# A minibinder against a DeoR/GlpR family regulator

The target is a DeoR/GlpR family transcriptional regulator from Gammaproteobacteria.

Target sequence: MKQTTRHQEIVNLVQKNGYVSTESLVEHFNVSPQTIRRDLNELADENKIRRHHGGATTQQSSVNSSYHDRKSRQSDVKDAIAQALVKYIPDGATLFIDIGTTPEYIAKELVKNHKGLRIVTNNINVASILMTNDDFKVILAGGEVRNRDGGIVGEATLDFIKQFRLDFGIIGISGIDYDGSLLDFDYHEVRVKQAIIENSRSVFLAVDHTKFGRNAMVNLGNISELDMLITDLTPPNEIVSILKEHNIPLEVINNQTTEQAD

Starting binder, 90 residues: SKFRFTQEDLIDNTEYYLLDVDDVARQYKNTLTDDEWAQLDQFDANFSEILAALRASADDLEAKYDVLLVNAIGLFDYIDRVAARVKAEQ

Predicted complex (target, then binder):
């Protein structure tokens, strides 16, 4: 394979998957690790990818182009994450469900076959999805709904969430740093997430691979505080090591679907 | 510790805070005082200037981060103060 063709395919894989490890590229192209490292360095110098410890990530430039498109591009991934997560939720459980599109996919999956769930959510989209199952009890946290994503935050929302102690908290996040820091953009959203974590007996984090190595200015906490992390691709080694050290289960979904991709 | 924000990270954060400015304007459009409107307009101007500088170059990223951080903290404090005042007036 010519270097030019390999470079283009690397860029395509990074764009499709959000993150690729050096090890996965070595296996994919059947070339030496040194060849892949050189390729990634050259592509990063050309601003076509972003080098990261253990691999490469996308060169993302604008929030306004990605809100709508990422939702569409990652839909199969989010559906697979949701299908895996709901298997850990028994009938009759009580849940918090967070703001975000991945939590919304989880809600879509829960309505299909679960019974007797009782849900508290600060996401109007989650409430709208879950209300279609007559066997569920859905409580929407009060406050003003954000037009852009249907999220509800603020002091009243925070006070409402704190009144409950539930079996599960299902959260999303905007970024996970290599030291395990859970990061988000909005301080008021972080405060509600912290209340969900504090008032859940078990906390599940559901993220797609695009969140690993993504940085944001507000620190929520650390992945060591979770009871499970569910994602589509193997996280960077640093994150896997922290999860292992703290005995936090990691479920990686996409081992079977990569062979069918074209 | 080491500075770890990329140019793209800072652009993403700044764009998010501009969306927060828009959300605050929408949420409180009938309840903001003239002084509160002036402060919100100043945040909009500040984040817009930071975003333009970030899009123009990757130079001085740590200095740009510092300016962004001050304005983000200021916006968060502003939102808390407005919410508290509106609640107290109900």
């Amino acid at each position: 394979m010519k270097q030019t063709t390999r470079h283009q395919e690397i860029v395509n894989l990074v764009q499709k998957n959000g993150y690729v490890s050096t090890e996965s590229l070595v296996e994919h192209f059947n070339v030496s690790p040194q060849t892949i490292r050189r390729d990634l360095n050259e592509l990063a110098d050309e601003n076509k990818i972003r080098r990261h410890h253990g691999g490469a990530t996308t060169q993302q430039s604008s929030v306004n182009s990605s809100y709508h498109d990422r939702k569409s591009r990652q839909s199969d991934v989010k559906d697979a994450i949701a299908q895996a997560l709901v298997k850990y939720i028994p009938d009759g459980a009580t849940l918090f469900i967070d703001i975000g599109t991945t939590p919304e996919y989880i809600a879509k999956e829960l309505v299909k076959n679960h019974k007797g769930l009782r849900i508290v959510t600060n996401n109007i989209n989650v409430a709208s999805i879950l209300m279609t199952n007559d066997d569920f009890k859905v409580i929407l946290a009060g406050g003003e709904v954000r037009n852009r994503d249907g999220g509800i935050v603020g002091e009243a929302t925070l006070d409402f969430i704190k009144q409950f102690r539930l079996d599960f908290g299902i959260i999303g996040i905007s970024g996970i740093d290599y030291d395990g820091s859970l990061l988000d953009f909005d301080y008021h959203e972080v405060r509600v997430k912290q209340a969900i974590i504090e008032n859940s007996r078990s906390v599940f984090l559901a993220v797609d691979h695009t969140k690993f190595g993504r940085n944001a200015m507000v620190n929520l906490g650390n992945i060591s505080e979770l009871d499970m992390l569910i994602t589509d691709l193997t996280p960077p080694n640093e994150i896997v090591s922290i999860l292992k050290e703290h005995n936090i289960p990691l479920e990686v979904i996409n081992n079977q679907t990569t062979e069918q991709a074209d | 510790s080491k500075f770890r924000f990329t140019q793209e990270d800072l652009i993403d954060n700044t764009e998010y805070y501009l969306l927060d400015v828009d959300d605050v304007a929408r949420q409180y459009k009938n309840t903001l005082t003239d002084d509160e409107w002036a402060q919100l307009d100043q945040f909009d101007a500040n984040f817009s200037e930071i975003l333009a500088a970030l899009r123009a170059s990757a130079d001085d990223l740590e200095a740009k981060y510092d300016v962004l951080l001050v304005n983000a903290i200021g916006l968060f404090d502003y939102i808390d103060r407005v919410a508290a005042r509106v609640k107290a007036e109900q």

The site is built largely from loops. On the target, Phe185, Tyr187, Met217 and Val218 offer nonpolar surface, among polar and charged residues that include Arg146, Arg148, Asp186, His188 and Arg214. The starting binder meets it mainly with helices 1 and 3.

Every structure and outcome here reflects a computed view of the interface, not a laboratory measurement. Each design is made from the best one so far, the incumbent, and compared with it.

## Acidic side chains facing the target's His188 and Arg148

Think of aspartate 80 to threonine, in binder helix 3, as a predicted downgrade to binding. Asp80 hydrogen-bonds to the target's His188, and threonine may be a poor substitute for that carboxylate. The variant cannot be placed on the target with confidence, however, so the cause is uncertain. The starting design remains the incumbent.

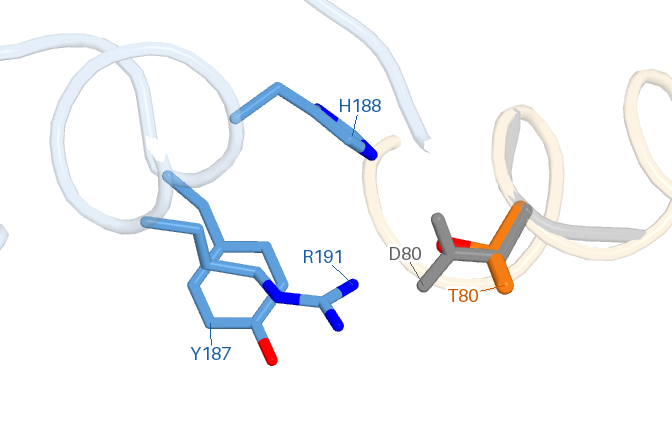
Aspartate 80 to threonine, overlaid on the earlier pose, with the old side chain gray, the new one orange and the target's Tyr187, His188 and Arg191 blue. Only one of the repeated predictions is pictured each time, with dashes for its possible hydrogen bonds; the text counts only contacts that most of the models share.

Aspartate 20 to glutamate, in binder helix 1, is modelled as a probable wash. Either acid forms a salt bridge with the target's Arg148 while lying near the like charge of its Asp186, so the extra methylene leaves that conflict unresolved. The pose shifts and adds contacts elsewhere, to no clear benefit, and Asp20 stays.

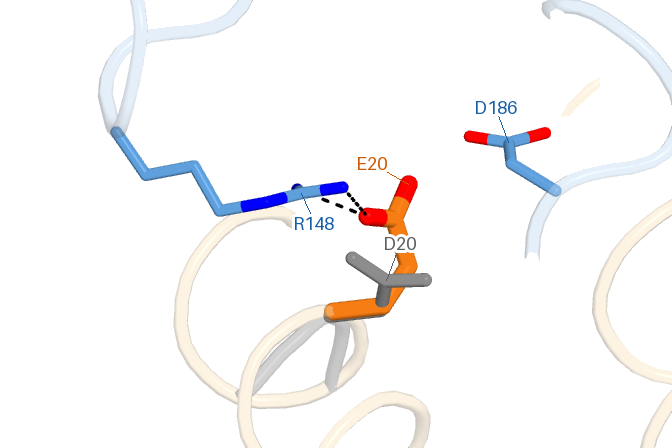
Aspartate 20 to glutamate beside the target's Arg148 and Asp186, with the old binder overlaid on the new pose.

The computed binding verdict on aspartate 23 to tyrosine, also in helix 1: improved. The salt bridge to the target's Arg148 gives way to a ring that rests against its Val153, Gly154 and His188, with a hydrogen bond to the Val153 backbone. This broader contact plausibly helps, although the pose also shifts: binder Asp20 gains a hydrogen bond to the backbone of target Tyr187, and binder Asp12 parts from target Arg214. Tyr23 is carried forward.

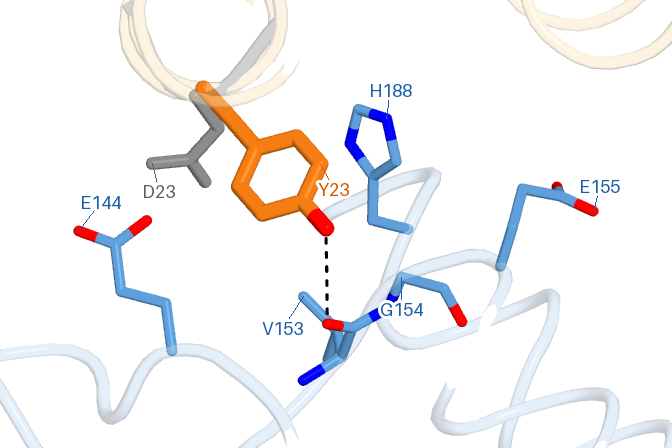
Aspartate 23 to tyrosine near the target's Val153, Gly154 and His188, with the old binder overlaid on the new pose.

## Around the target's Phe185, Asp186 and Met217

Incorporating phenylalanine 5 to methionine together with tyrosine 16 to tryptophan is expected to reduce affinity. In the binder's opening loop, Met5 touches the target's Asn215 and Met217 as Phe5 does. In helix 1, Trp16 keeps the tyrosine's contacts with target Val63, Phe185 and Asp186 and adds Arg148. Elsewhere, binder Asn13 and Gln27 lose hydrogen bonds to the target's Asn215 backbone and Glu144, respectively. The larger ring may unsettle the helix, but neither substitution can be singled out, and both are dropped.

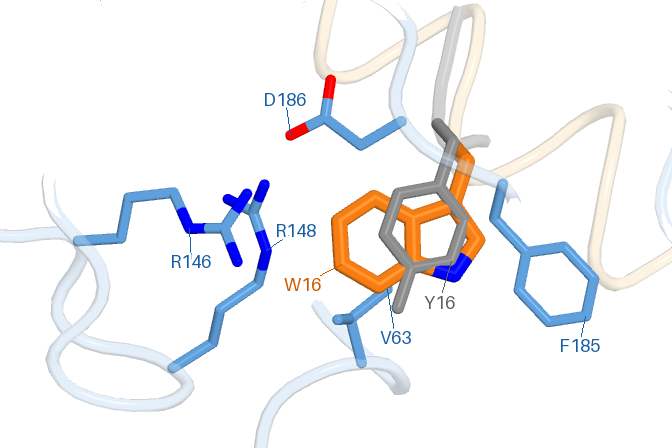
Tyrosine 16 to tryptophan among the target's Val63, Arg148, Phe185 and Asp186.

Following aspartate 20 to lysine and alanine 72 to phenylalanine, the binder is predicted to bind more strongly. Lys20 turns the like-charge encounter with the target's Asp186 into a salt bridge and retains a hydrogen bond to its His188. In helix 3, where Ala72 has no steady partner, Phe72 reaches the target's nonpolar Met217 and Val218. The pose shifts, restoring the salt bridge from binder Asp12 to target Arg214. Both substitutions make chemical sense, though their contributions cannot be separated, and both enter the incumbent.

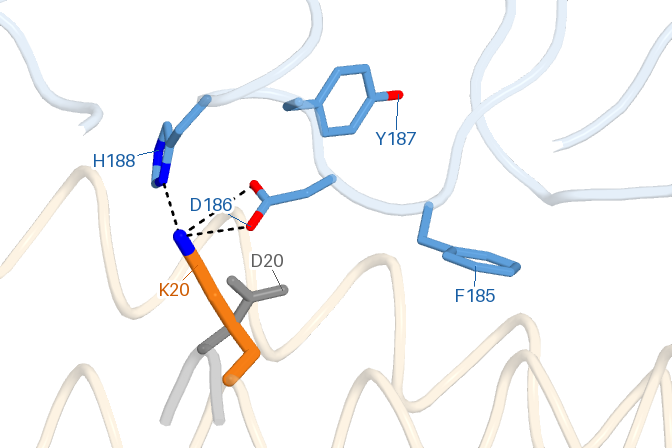
Aspartate 20 to lysine beside the target's Phe185, Asp186, Tyr187 and His188.

Think of tyrosine 16 to histidine, paired with glutamine 27 to asparagine, as a modelled step down in binding. Tyr16 now hydrogen-bonds to the target's Arg146 and Asp186 and lies against its Arg148 and Phe185, whereas His16 keeps only Phe185. Further along helix 1, Asn27 still touches target Glu144. The smaller ring at position 16 is thus the likelier cause, though it is not tested alone. Neither substitution is kept.

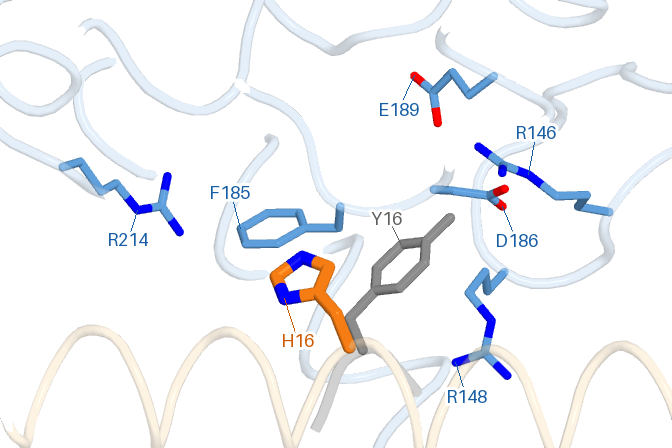
Tyrosine 16 to histidine among the target's Arg146, Arg148, Phe185 and Asp186.

## The target's arginine-rich patches

Aspartate 41 to serine, in binder helix 2, probably makes no difference to predicted binding. Asp41 forms salt bridges with the target's Arg37 and Arg51 and touches its Gly54, while Ser41 holds no lasting contact. These ion pairs seem to contribute little, perhaps because water competes well for them. The incumbent keeps Asp41.

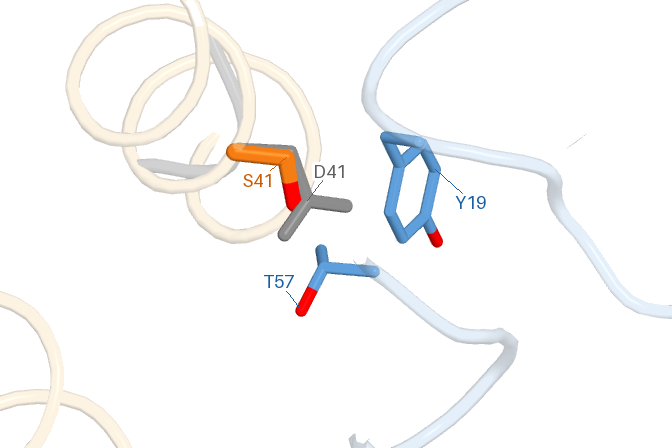
Aspartate 41 to serine with the target's Tyr19 and Thr57, the old binder overlaid on the new pose.

The computed binding verdict on tyrosine 23 to asparagine: steady. In the incumbent's present pose, Tyr23 has left the target's Val153 and leans only on its Arg146. Asn23 merely grazes target Arg146, Asn147 and Arg148, which suggests that the ring is no longer doing much. Tyr23 stays.

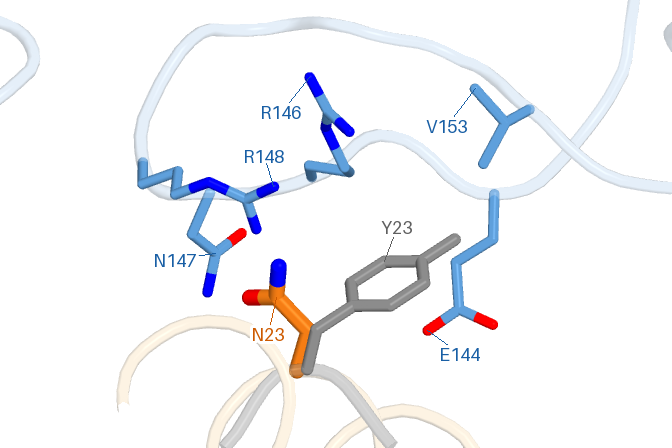
Tyrosine 23 to asparagine near the target's Arg146, Asn147 and Arg148.

Incorporating tyrosine 23 to aspartate, a return to the starting residue, is expected to boost affinity. Asp23 trades the contact with target Arg146 for a salt bridge to Arg148, and binder Tyr16 gains hydrogen bonds to the target's Arg148 and Glu189. These gains apparently outweigh a close approach of binder Lys20 to the like-charged Arg146. The preference at position 23 may have reversed because Lys20 and Phe72 have changed the pose and the local charge. Asp23 is carried forward.

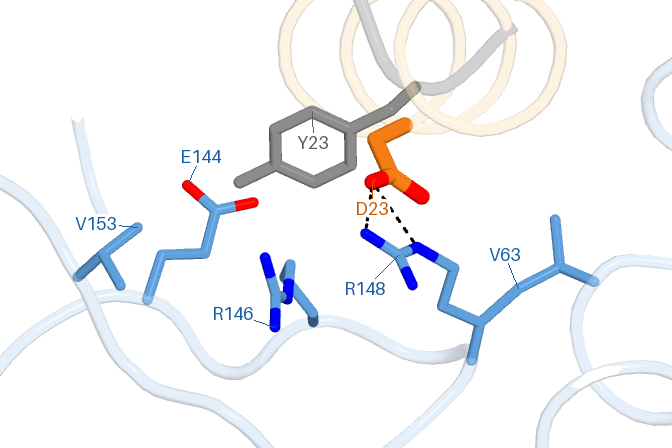
Tyrosine 23 to aspartate near the target's Glu144, Arg146 and Arg148.

## The target's Tyr187 surface and N-terminal region

Following phenylalanine 76 to tyrosine, in helix 3, the binder is predicted to bind about as strongly as before. Both rings lie against the target's Tyr187 and His188, and Tyr76 replaces packing against its Asp186 with a hydrogen bond. Binder Asp80 loses its bond to His188, so gains and losses may cancel. Phe76 is retained.

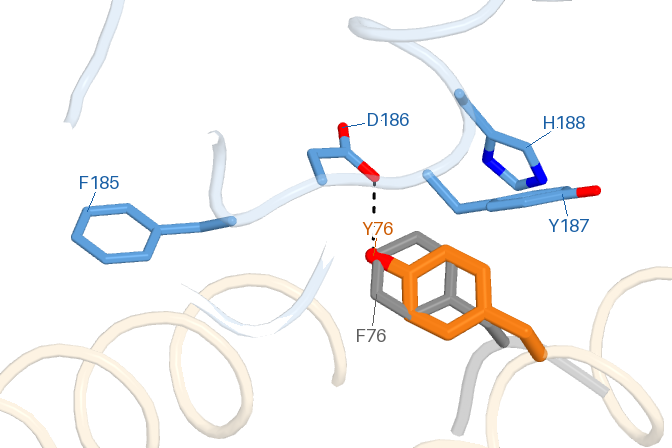
Phenylalanine 76 to tyrosine beside the target's Asp186, Tyr187 and His188.

Think of alanine 38 to glutamate, in binder helix 2, as neutral for predicted binding. Ala38 has no steady partner, and Glu38 only brushes the target's Arg37, forming no salt bridge despite their opposite charges. The incumbent is unchanged.

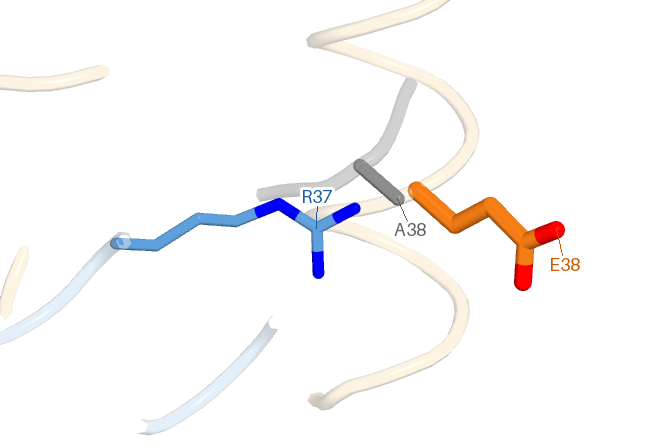
Alanine 38 to glutamate near the target's Arg37.

Leucine 18 to tyrosine combined with phenylalanine 76 to leucine is modelled as a probable impairment. In helix 1, Leu18 scarcely reaches the target's Arg50, while Tyr18 hydrogen-bonds to it and also touches target Val63. Leu76, however, keeps only target Tyr187, giving up Asp186 and His188, and binder Tyr16 loses its bonds to target Arg148 and Glu189. Losses at the centre may outweigh gains at the rim, though either substitution could be responsible. Both are discarded.

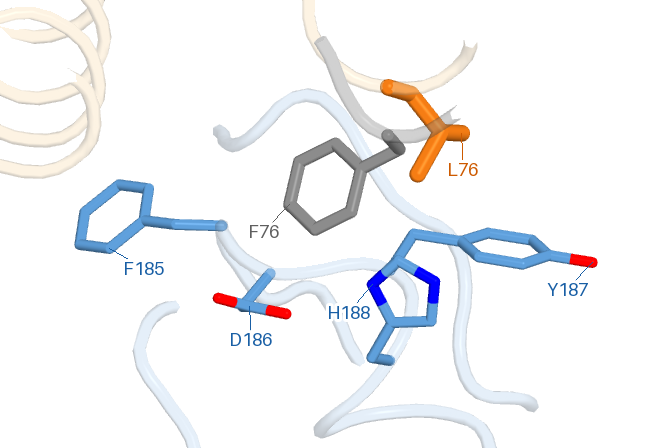
Phenylalanine 76 to leucine beside the target's Asp186, Tyr187 and His188.

## The rim of the interface

The computed binding verdict on serine 48 to alanine, in binder helix 2: essentially unchanged. Ser48 only skims the target's Arg50 and His52, and Ala48 has no steady contact, so the hydroxyl appears dispensable. A new salt bridge from binder Lys87 to target Glu155 brings no evident advantage, and Ser48 stays.

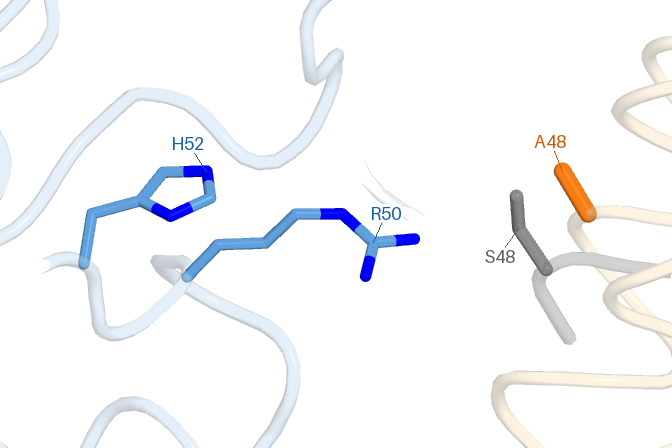
Serine 48 to alanine near the target's Arg50 and His52.

Incorporating alanine 52 to glutamate, further along helix 2, is not expected to alter affinity appreciably. Neither side chain engages the target, which probably leaves the new charge in solvent. Ala52 is retained.

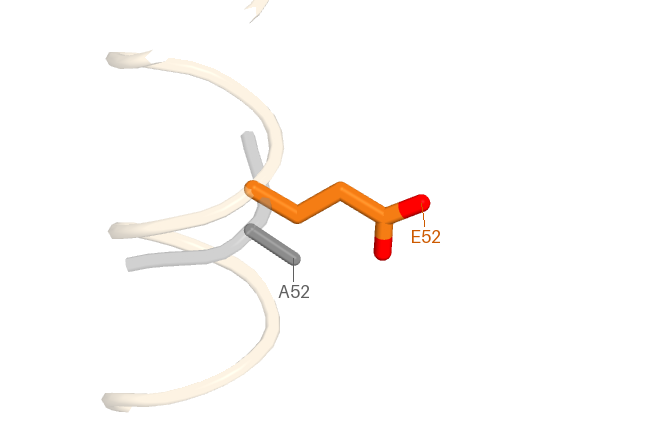
Alanine 52 to glutamate, with no target residue near enough to draw.

Following aspartate 12 to tyrosine, in helix 1, the binder is predicted to bind more weakly. The salt bridge to the target's Arg214 is exchanged for packing against its Phe185, which evidently does not repay the lost charge pair. Asp12 stays.

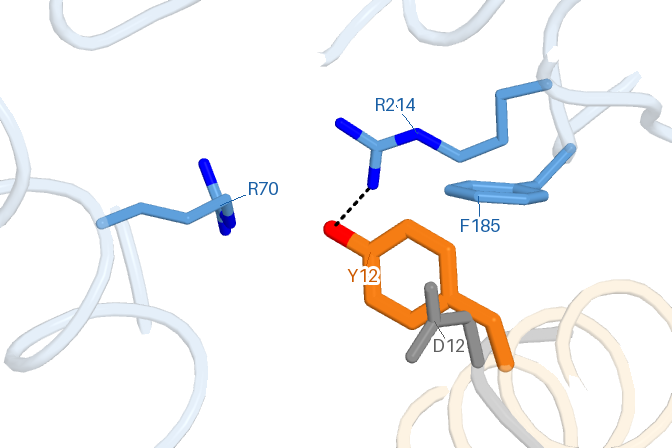
Aspartate 12 to tyrosine among the target's Arg70, Phe185 and Arg214.

## The interface as a whole

The best design differs from the start only by aspartate 20 to lysine and alanine 72 to phenylalanine. It is predicted to be far better than the starting binder, and its interface is modelled with confidence.

Final sequence: SKFRFTQEDLIDNTEYYLLKVDDVARQYKNTLTDDEWAQLDQFDANFSEILAALRASADDLEAKYDVLLVNFIGLFDYIDRVAARVKAEQ

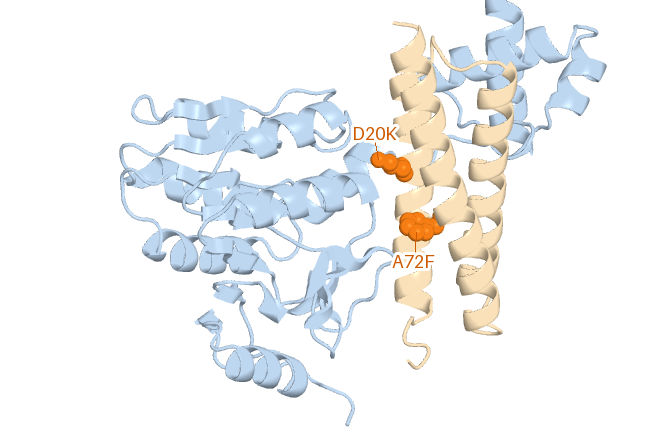
The final complex, with the target pale blue, the binder pale orange and its Lys20 and Phe72 side chains as orange spheres.

The predictions favor a binder that covers the target's nonpolar patch and matches the surrounding charges individually. Binder Phe5, Tyr17, Tyr65, Leu68, Leu69 and Phe72 gather around target Met217, while an aromatic ring at position 76, phenylalanine or tyrosine, covers target Tyr187 and His188. Along helix 1, the favored pattern is an acid at 12 for the target's Arg214, tyrosine at 16 for its polar cluster around Asp186, and lysine at 20 for Asp186 itself. With Lys20 and Phe72 in place, an acid at 23 suits target Arg148. The evidence for Tyr16, Lys20, Phe72 and the need for a ring at 76 comes from paired substitutions and is less certain.

The predictions disfavor tyrosine at 12, threonine at 80, and the pairs that resize the ring at 16 or remove the one at 76. The substitutions tried in helix 2 change little either way, leaving helices 1 and 3 as the apparent carriers of the interface.